# Editing a minibinder against a bacterial GxxExxY protein

The target is a bacterial GxxExxY protein.

Target sequence: MCNNEDHDLSWRVIGLAIEVHRQLGPGLLERVYEECLCYELQQAGIPFLRQSRLPLRYKATELNCGFLIDLVIDNSLIVEIKSVDQILPVHEAQLLTHLRLSRIPLGLLMNFNTAVLKDGIRRRRV

Starting binder sequence: MKYSSLEDVLADRAEVRREMREAVAKLKRRVRREDFSPGQIRYAFNNRMQFFLARALNAMGRWATRADLERFREAYEGEFDRGIREILRARR

Here is the predicted structure of the unmutated complex.
């Protein structure tokens, strides 16, 4: 049973992301925030995978145009990193698609281009 | 990058291997119960294996070499692939 543990992990990851945002501030490229968050995850001993490729199945064929998930953390949490003016419905739809196809139940969409990082976080569960 | 304590590395590898086998068994039950597609099965098992590789690297820290990680991956890929094949065959 993972509901309590999923909450604990997501809070830990959000805390690390807040530290990254405090150090760097808004307005940088997504890759910079990803690198720093991965550094914090490693220092905290939290296992993760970067740029995890989901295969896309169309009819009977698997296509090589699959989706890339920014971070899969402890095999139970997806994190998608953004640095945009605002989160759009397509960003949330992409997160939901990643959750459904991967069968990972919880995801965080993090927009680091905000004055306060918490205002740039969206949580989705499937 | 070299180990400073071989016994520590070996103990950590044995524990990760045991946890991997237990996680594979649990994952097999889940994929059957929830009727994962073949692509979802392959993705889930690959992620679980890569998760354990990441844990092994993190636990070894600066003592791990690239050669050690590659040997670890090779040793467990056979079991991972066998698990996938067993699940897919059992569905026939």
């Amino acid at each position: 049973m993972c509901n309590n543990e999923d909450h604990d992990l997501s809070w830990r990851v959000i805390g690390l992301a807040i530290e990254v945002h405090r150090q760097l501030g808004p307005g940088l490229l997504e890759r910079v925030y990803e690198e720093c968050l991965c550094y914090e995850l490693q220092q905290a001993g939290i296992p993760f995978l970067r740029q995890s490729r989901l295969p896309l199945r169309y009819k009977a064929t698997e296509l090589n145009c699959g989706f890339l998930i920014d971070l899969v953390i402890d095999n139970s949490l997806i994190v998608e990193i953004k640095s945009v003016d605002q989160i759009l419905p397509v960003h949330e739809a992409q997160l939901l698609t990643h959750l459904r196809l991967s069968r990972i139940p919880l995801g965080l969409l993090m927009n680091f281009n905000t004055a306060v990082l918490k205002d740039g976080i969206r949580r989705r569960r499937v | 990058m070299k180990y400073s304590s071989l016994e520590d590395v070996l103990a950590d590898r044995a524990e990760v291997r045991r946890e991997m086998r237990e996680a594979v068994a649990k994952l097999k039950r889940r994929v059957r119960r929830e009727d994962f597609s073949p692509g979802q099965i392959r993705y889930a098992f690959n992620n679980r294996m890569q998760f354990f590789l990441a844990r092994a690297l993190n636990a070894m820290g600066r003592w791990a070499t690239r050669a050690d990680l590659e040997r670890f991956r090779e040793a467990y890929e056979g079991e991972f692939d066998r698990g996938i094949r067993e699940i897919l065959r059992a569905r026939r």

All structures and binding effects described here are computed predictions, not measurements.

## 1. Asn47Asp

With Asn47Asp on the binder, predicted affinity decreases relative to the starting design, our first baseline. Asn47, in the binder's third helix, rests against the target's Leu49, whereas the aspartate variant cannot be placed reliably on the target. The two side chains are nearly the same shape, so the likely problem is a negative charge beside a hydrophobic surface. The edit is dropped.

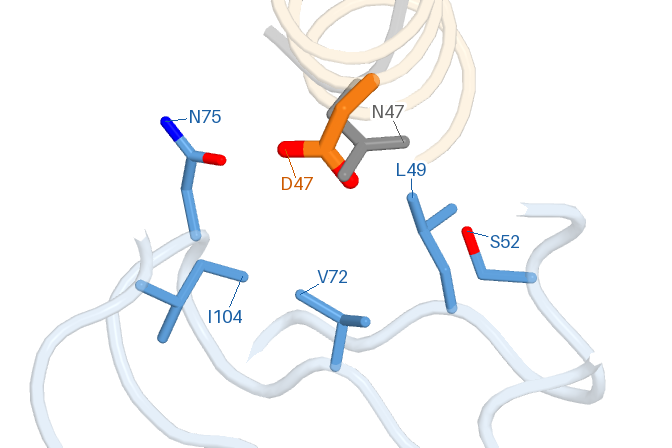
Asn47Asp near target Leu49, Val72 and Asn75, with the old side chain in gray, the new one in orange and target residues in blue. Each close-up shows one of several predicted models, with close polar atoms joined by dashes; a bond that most other predictions lack is treated as absent in the text.

## 2. Asn47Trp + Arg48Ser + Gln50Leu

Our model estimates that Asn47Trp + Arg48Ser + Gln50Leu leaves binding about the same. All three edits lie in the third helix. Trp47 spreads over a largely hydrophobic target patch that includes Leu54, Ile69, Val72 and Ile104. Leu50 keeps the glutamine's contact with target Leu49, and position 48 still only grazes target Asn75.

Meanwhile, the binder's Tyr43 loses its hydrogen bond to target Ser52, and its Asp35 replaces Arg30 in hydrogen bonding to target Arg103. Gains and losses may cancel, and the baseline stays.

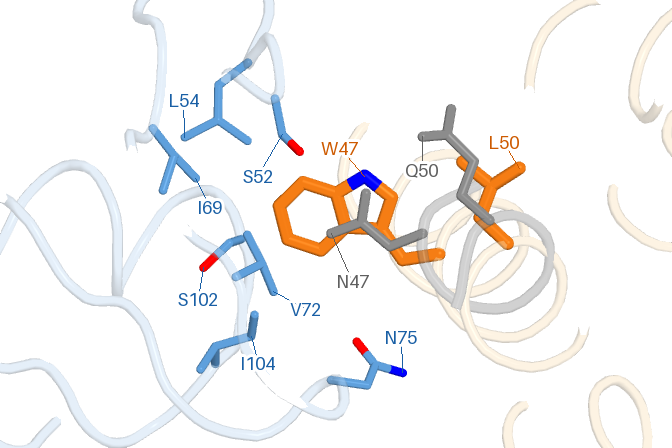
Asn47Trp and Gln50Leu with target Ser52, Leu54, Ile69, Val72 and Ile104.

## 3. Phe36Asp + Arg48Leu + Asn58Lys

According to the structural model, Phe36Asp + Arg48Leu + Asn58Lys increases binding to the target. In a binder loop, Phe36 lies against the target's Arg103, and its replacement, Asp36, forms a salt bridge with that positive side chain. In the third helix, Lys58 touches target Gly45 and hydrogen bonds to its backbone, where the asparagine only brushed target Gln42. Leu48 remains peripheral.

The binder's Phe51 also gains contact with target Phe48 and Leu49, while its Arg30 and Gln40 give up hydrogen bonds to Arg103. The salt bridge is an appealing explanation, but no edit can be credited alone. All three enter the baseline.

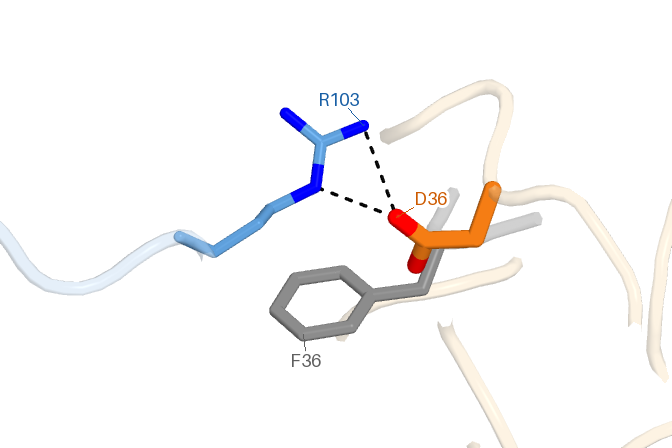
Phe36Asp beside target Arg103.

## 4. Trp63Gln

The modelled interaction of the Trp63Gln variant loses strength against the baseline. Trp63, in the loop after the binder's third helix, leans on the target's Gln42. The glutamine instead touches target Phe48 and hydrogen bonds to its backbone, and the salt bridge from binder Glu34 to target Arg103 disappears. One hydrogen bond seems a poor trade for a broad aromatic surface, and Trp63 stays.

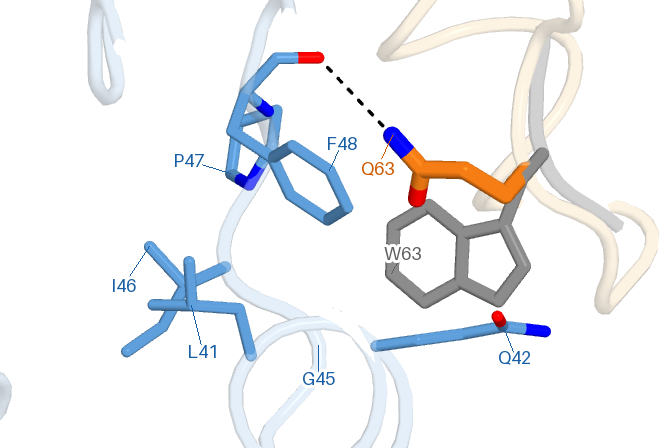
Trp63Gln near target Gln42, Pro47 and Phe48.

## 5. Asp35Tyr + Gln50Trp + Phe51Gln

The Asp35Tyr + Gln50Trp + Phe51Gln variant is predicted to bind much less strongly than the baseline. It yields no dependable binding arrangement. In the baseline, the loop residue Asp35 hardly reaches target Arg103, and Gln50 rests on target Leu49. Phe51 does much more, reaching from the third helix across target Pro47 to Leu49 and Val72 to Asn75. Putting a polar amide on that largely hydrophobic surface is the likeliest cost, although the bulky Trp50 could also interfere. None is kept.

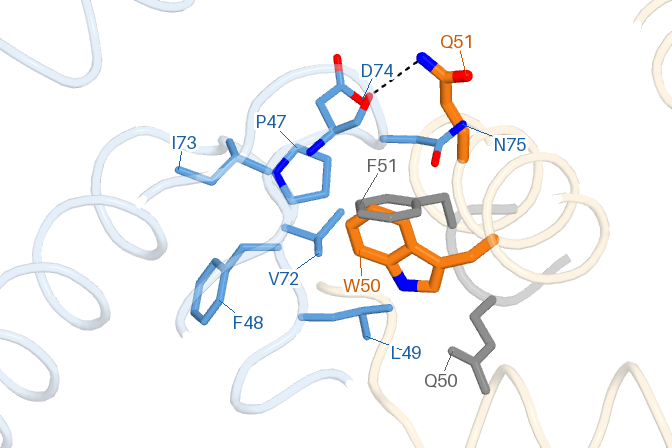
Phe51Gln and Gln50Trp against target Pro47 to Leu49 and Val72 to Asn75.

## 6. Tyr43Arg + Leu48Trp + Ala54Lys

If Tyr43Arg + Leu48Trp + Ala54Lys is introduced, binding is expected to be severely impaired. The model cannot settle on a complex. Of these third-helix residues, Leu48 and Ala54 have little or no target contact, but Tyr43 hydrogen bonds to target Ser52 and lies against Arg53, Leu54 and Ser102. Arginine would remove the ring and bring positive charge near target Arg53. That may explain the loss, though the other edits could contribute. The baseline stands.

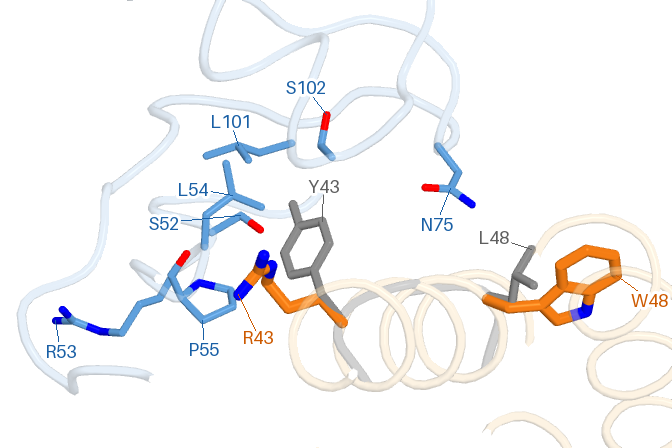
Tyr43Arg and Leu48Trp laid onto the earlier design's pose, with target Ser52 to Pro55, Asn75 and Ser102.

## 7. Trp63Lys

With Trp63Lys on the binder, predicted affinity falls far below the baseline. The tryptophan's contact with target Gln42 gives way to an uncertain placement of the whole binder. A flexible, charged chain appears to be an even poorer substitute for the flat ring than glutamine, and the edit is discarded.

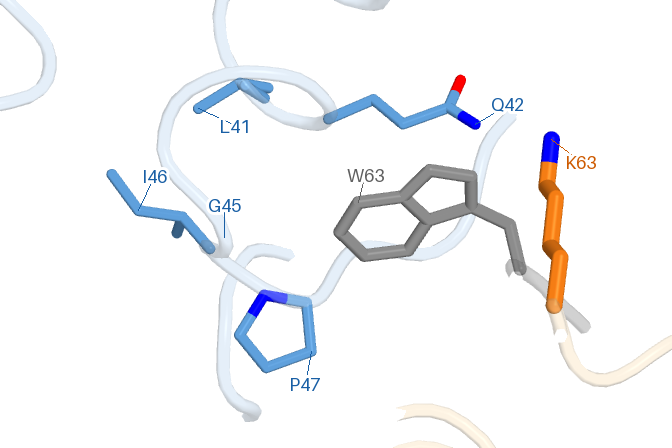
Trp63Lys near target Leu41, Gln42 and Pro47.

## 8. Gly39Ile

Our model estimates that Gly39Ile makes essentially no difference to binding. Gly39, early in the binder's third helix, only skims target Pro55 and Glu62. Isoleucine makes firmer contact, with target Pro55 and Arg57. There seems to be room for a side chain here but little reward for it, so glycine stays.

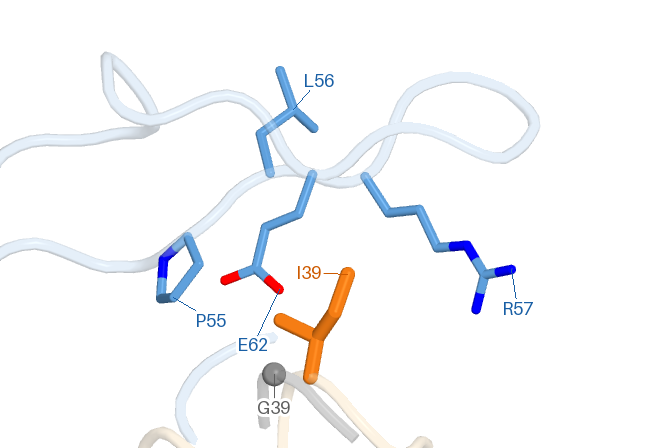
Gly39Ile near target Pro55, Arg57 and Glu62.

## 9. Gln40Phe

According to the structural model, Gln40Phe sharply decreases binding. Gln40, in the binder's third helix, hydrogen bonds to the backbone of target Leu101, and with phenylalanine no trustworthy complex emerges. The ring cannot replace that bond and may also crowd the site. Because this edit comes alone, it is good evidence that the position matters. Gln40 is retained.

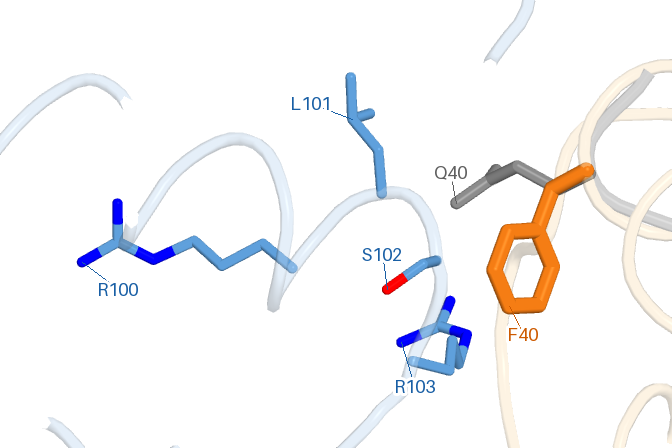
Gln40Phe laid onto the earlier design's pose, beside target Arg100 to Arg103.

## 10. Asp36Arg + Arg42Gln + Phe51Leu

The modelled interaction of Asp36Arg + Arg42Gln + Phe51Leu is far weaker than the baseline's. The binder's position becomes uncertain, and each edit offers a possible reason. Arg36 puts a like charge where aspartate pairs with target Arg103. Glutamine at position 42, in the third helix, cannot keep the arginine's salt bridge to target Glu62. Leu51 is hydrophobic but offers less surface than phenylalanine to the patch around target Leu49. The effects cannot be separated, and all three edits are dropped.

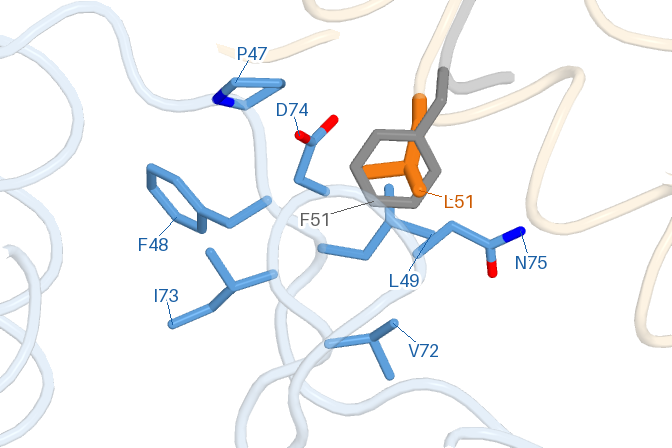
Phe51Leu against target Pro47 to Leu49 and Val72 to Asn75.

## 11. Arg42Phe + Leu48Gln + Leu69Ile

The Arg42Phe + Leu48Gln + Leu69Ile variant is predicted to bind far less strongly than the baseline. No convincing docked structure results. The binder again loses the charge that pairs with target Glu62. Position 48 has little contact to lose, but Leu69, in the fourth helix, touches target Leu49, and isoleucine's branching could disturb that fit. Suspicion of position 42 grows without being confirmed. The baseline is unchanged.

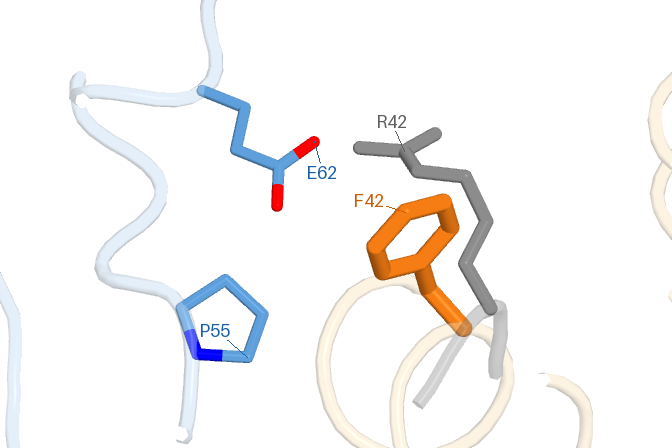
Arg42Phe near target Pro55 and Glu62.

## 12. Tyr43Thr + Lys58Asn + Trp63Tyr

If Tyr43Thr + Lys58Asn + Trp63Tyr is introduced, a large loss of binding is expected. The prediction leaves the binder without a well-defined seat. Threonine is probably too short to cover target Arg53 and Leu54 as Tyr43 does. Asn58 restores the starting residue in place of the lysine bonded to target Gly45, and Tyr63 offers target Gln42 a smaller ring. Any of these could contribute, and none is carried forward.

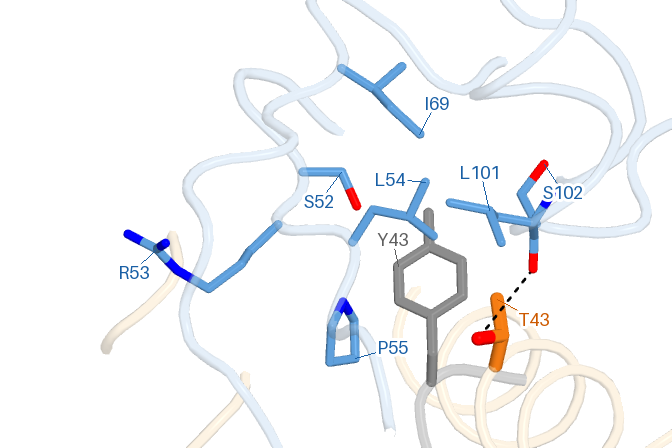
Tyr43Thr near target Ser52 to Pro55 and Ser102.

## 13. Trp63Val

With Trp63Val on the binder, predicted affinity decreases relative to the baseline. Valine still touches target Gln42, but with a much smaller surface. Taken with the glutamine and lysine results, this suggests that the site values tryptophan's size and shape, and that hydrophobicity alone is not enough. Trp63 remains.

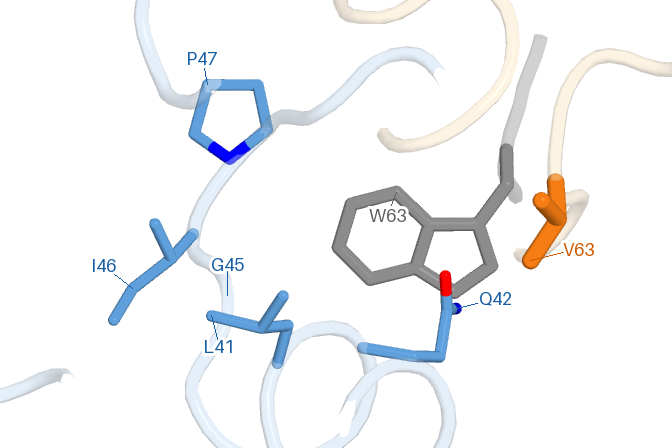
Trp63Val near target Leu41, Gln42 and Pro47.

## 14. Lys58Gln

Our model estimates that Lys58Gln greatly boosts binding. Glutamine keeps the contact with target Gly45 but loses the lysine's backbone hydrogen bond. The binder's Arg30 and Glu34 also lose their packing and salt bridge, respectively, with target Arg103. These contact changes do not explain the gain, though a neutral side chain may be easier to settle against the target's loop. Gln58 joins the baseline.

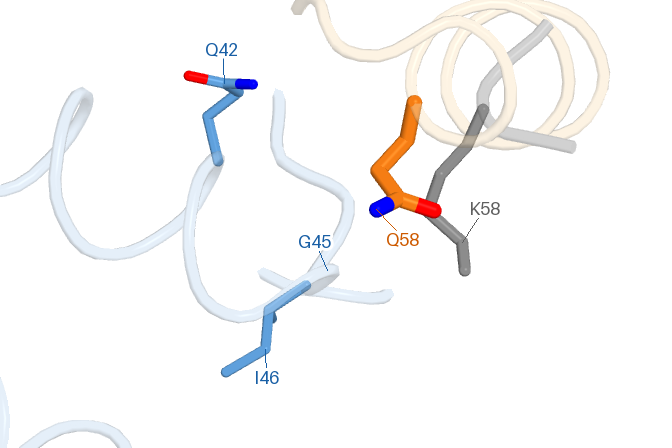
Lys58Gln near target Gln42, Gly45 and Ile46.

## 15. Tyr43Phe

According to the structural model, Tyr43Phe leaves binding roughly unaffected. Removing the hydroxyl costs the hydrogen bond to target Ser52, but the ring stays against target Arg53, Leu54, Pro55 and Ser102 and adds Ile69. The binder's Arg30 and Glu34 also regain their contacts with target Arg103. The ring therefore seems more important than the hydroxyl. The baseline keeps tyrosine.

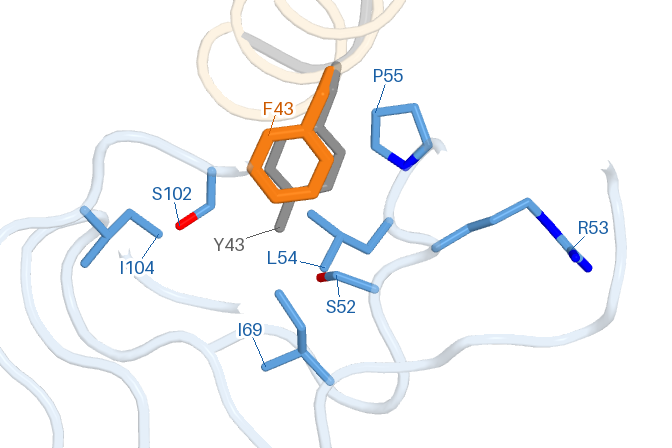
Tyr43Phe among target Ser52 to Pro55, Ile69 and Ser102.

## 16. Arg30Tyr + Arg42Tyr + Arg62Phe

The modelled interaction of Arg30Tyr + Arg42Tyr + Arg62Phe loses much of the baseline's strength. Tyr30, in the binder's second helix, removes a like charge near target Arg103 but scarcely reaches that residue. Loop position 62 only brushes target Gln42 before and after, while binder Gln58 gains contact there. The clearest change is at Tyr42, which loses the salt bridge to target Glu62 and finds no lasting replacement. That is the probable cost, although it is not isolated. The edits are dropped.

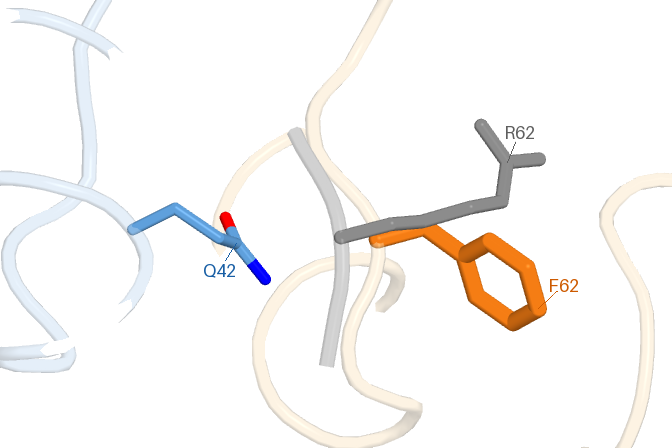
Arg62Phe beside target Gln42.

## The best design overall

Design 14 is the best, with predicted binding far stronger than at the start and a confidently modelled interface. Relative to the starting binder, it carries Phe36Asp + Arg48Leu + Asn58Gln.

Final binder sequence: MKYSSLEDVLADRAEVRREMREAVAKLKRRVRREDDSPGQIRYAFNNLMQFFLARALQAMGRWATRADLERFREAYEGEFDRGIREILRARR

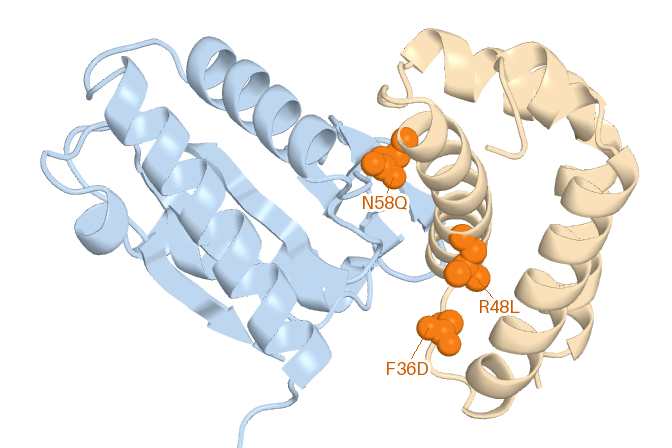
The whole final complex, with the target in pale blue, the binder in pale orange and the side chains that differ from the start as orange spheres.

## What this target wants from a binder

The predictions favor an interface built on the binder's third helix and its flanking loops, with three aromatic anchors. Phe51 covers the target patch around Leu49 and Val72, with binder Gln50 and Leu69 also touching Leu49. Tyrosine or phenylalanine at position 43 lies over target Leu54 and Pro55. Trp63, which in the final complex meets target Cys38, Tyr39, Gln42 and Phe48, outperforms each substitute tried alone.

Around these anchors, the predictions favor Gln40 for its bond to the backbone of target Leu101, and glutamine over lysine at position 58, beside target Gly45. They also favor complementary charges, with Asp36 facing target Arg103 and Arg42 facing target Glu62. The evidence for those two residues and for Phe51 comes only from combined edits.

The changes to avoid are aspartate at 47, phenylalanine at 40, and glutamine, lysine or valine at 63. Designs that remove the ring at 43 or 51, or the charge at 42, also fare poorly. Extra hydrophobic bulk at 39, or at 47 alongside other edits, is tolerated but brings no predicted gain.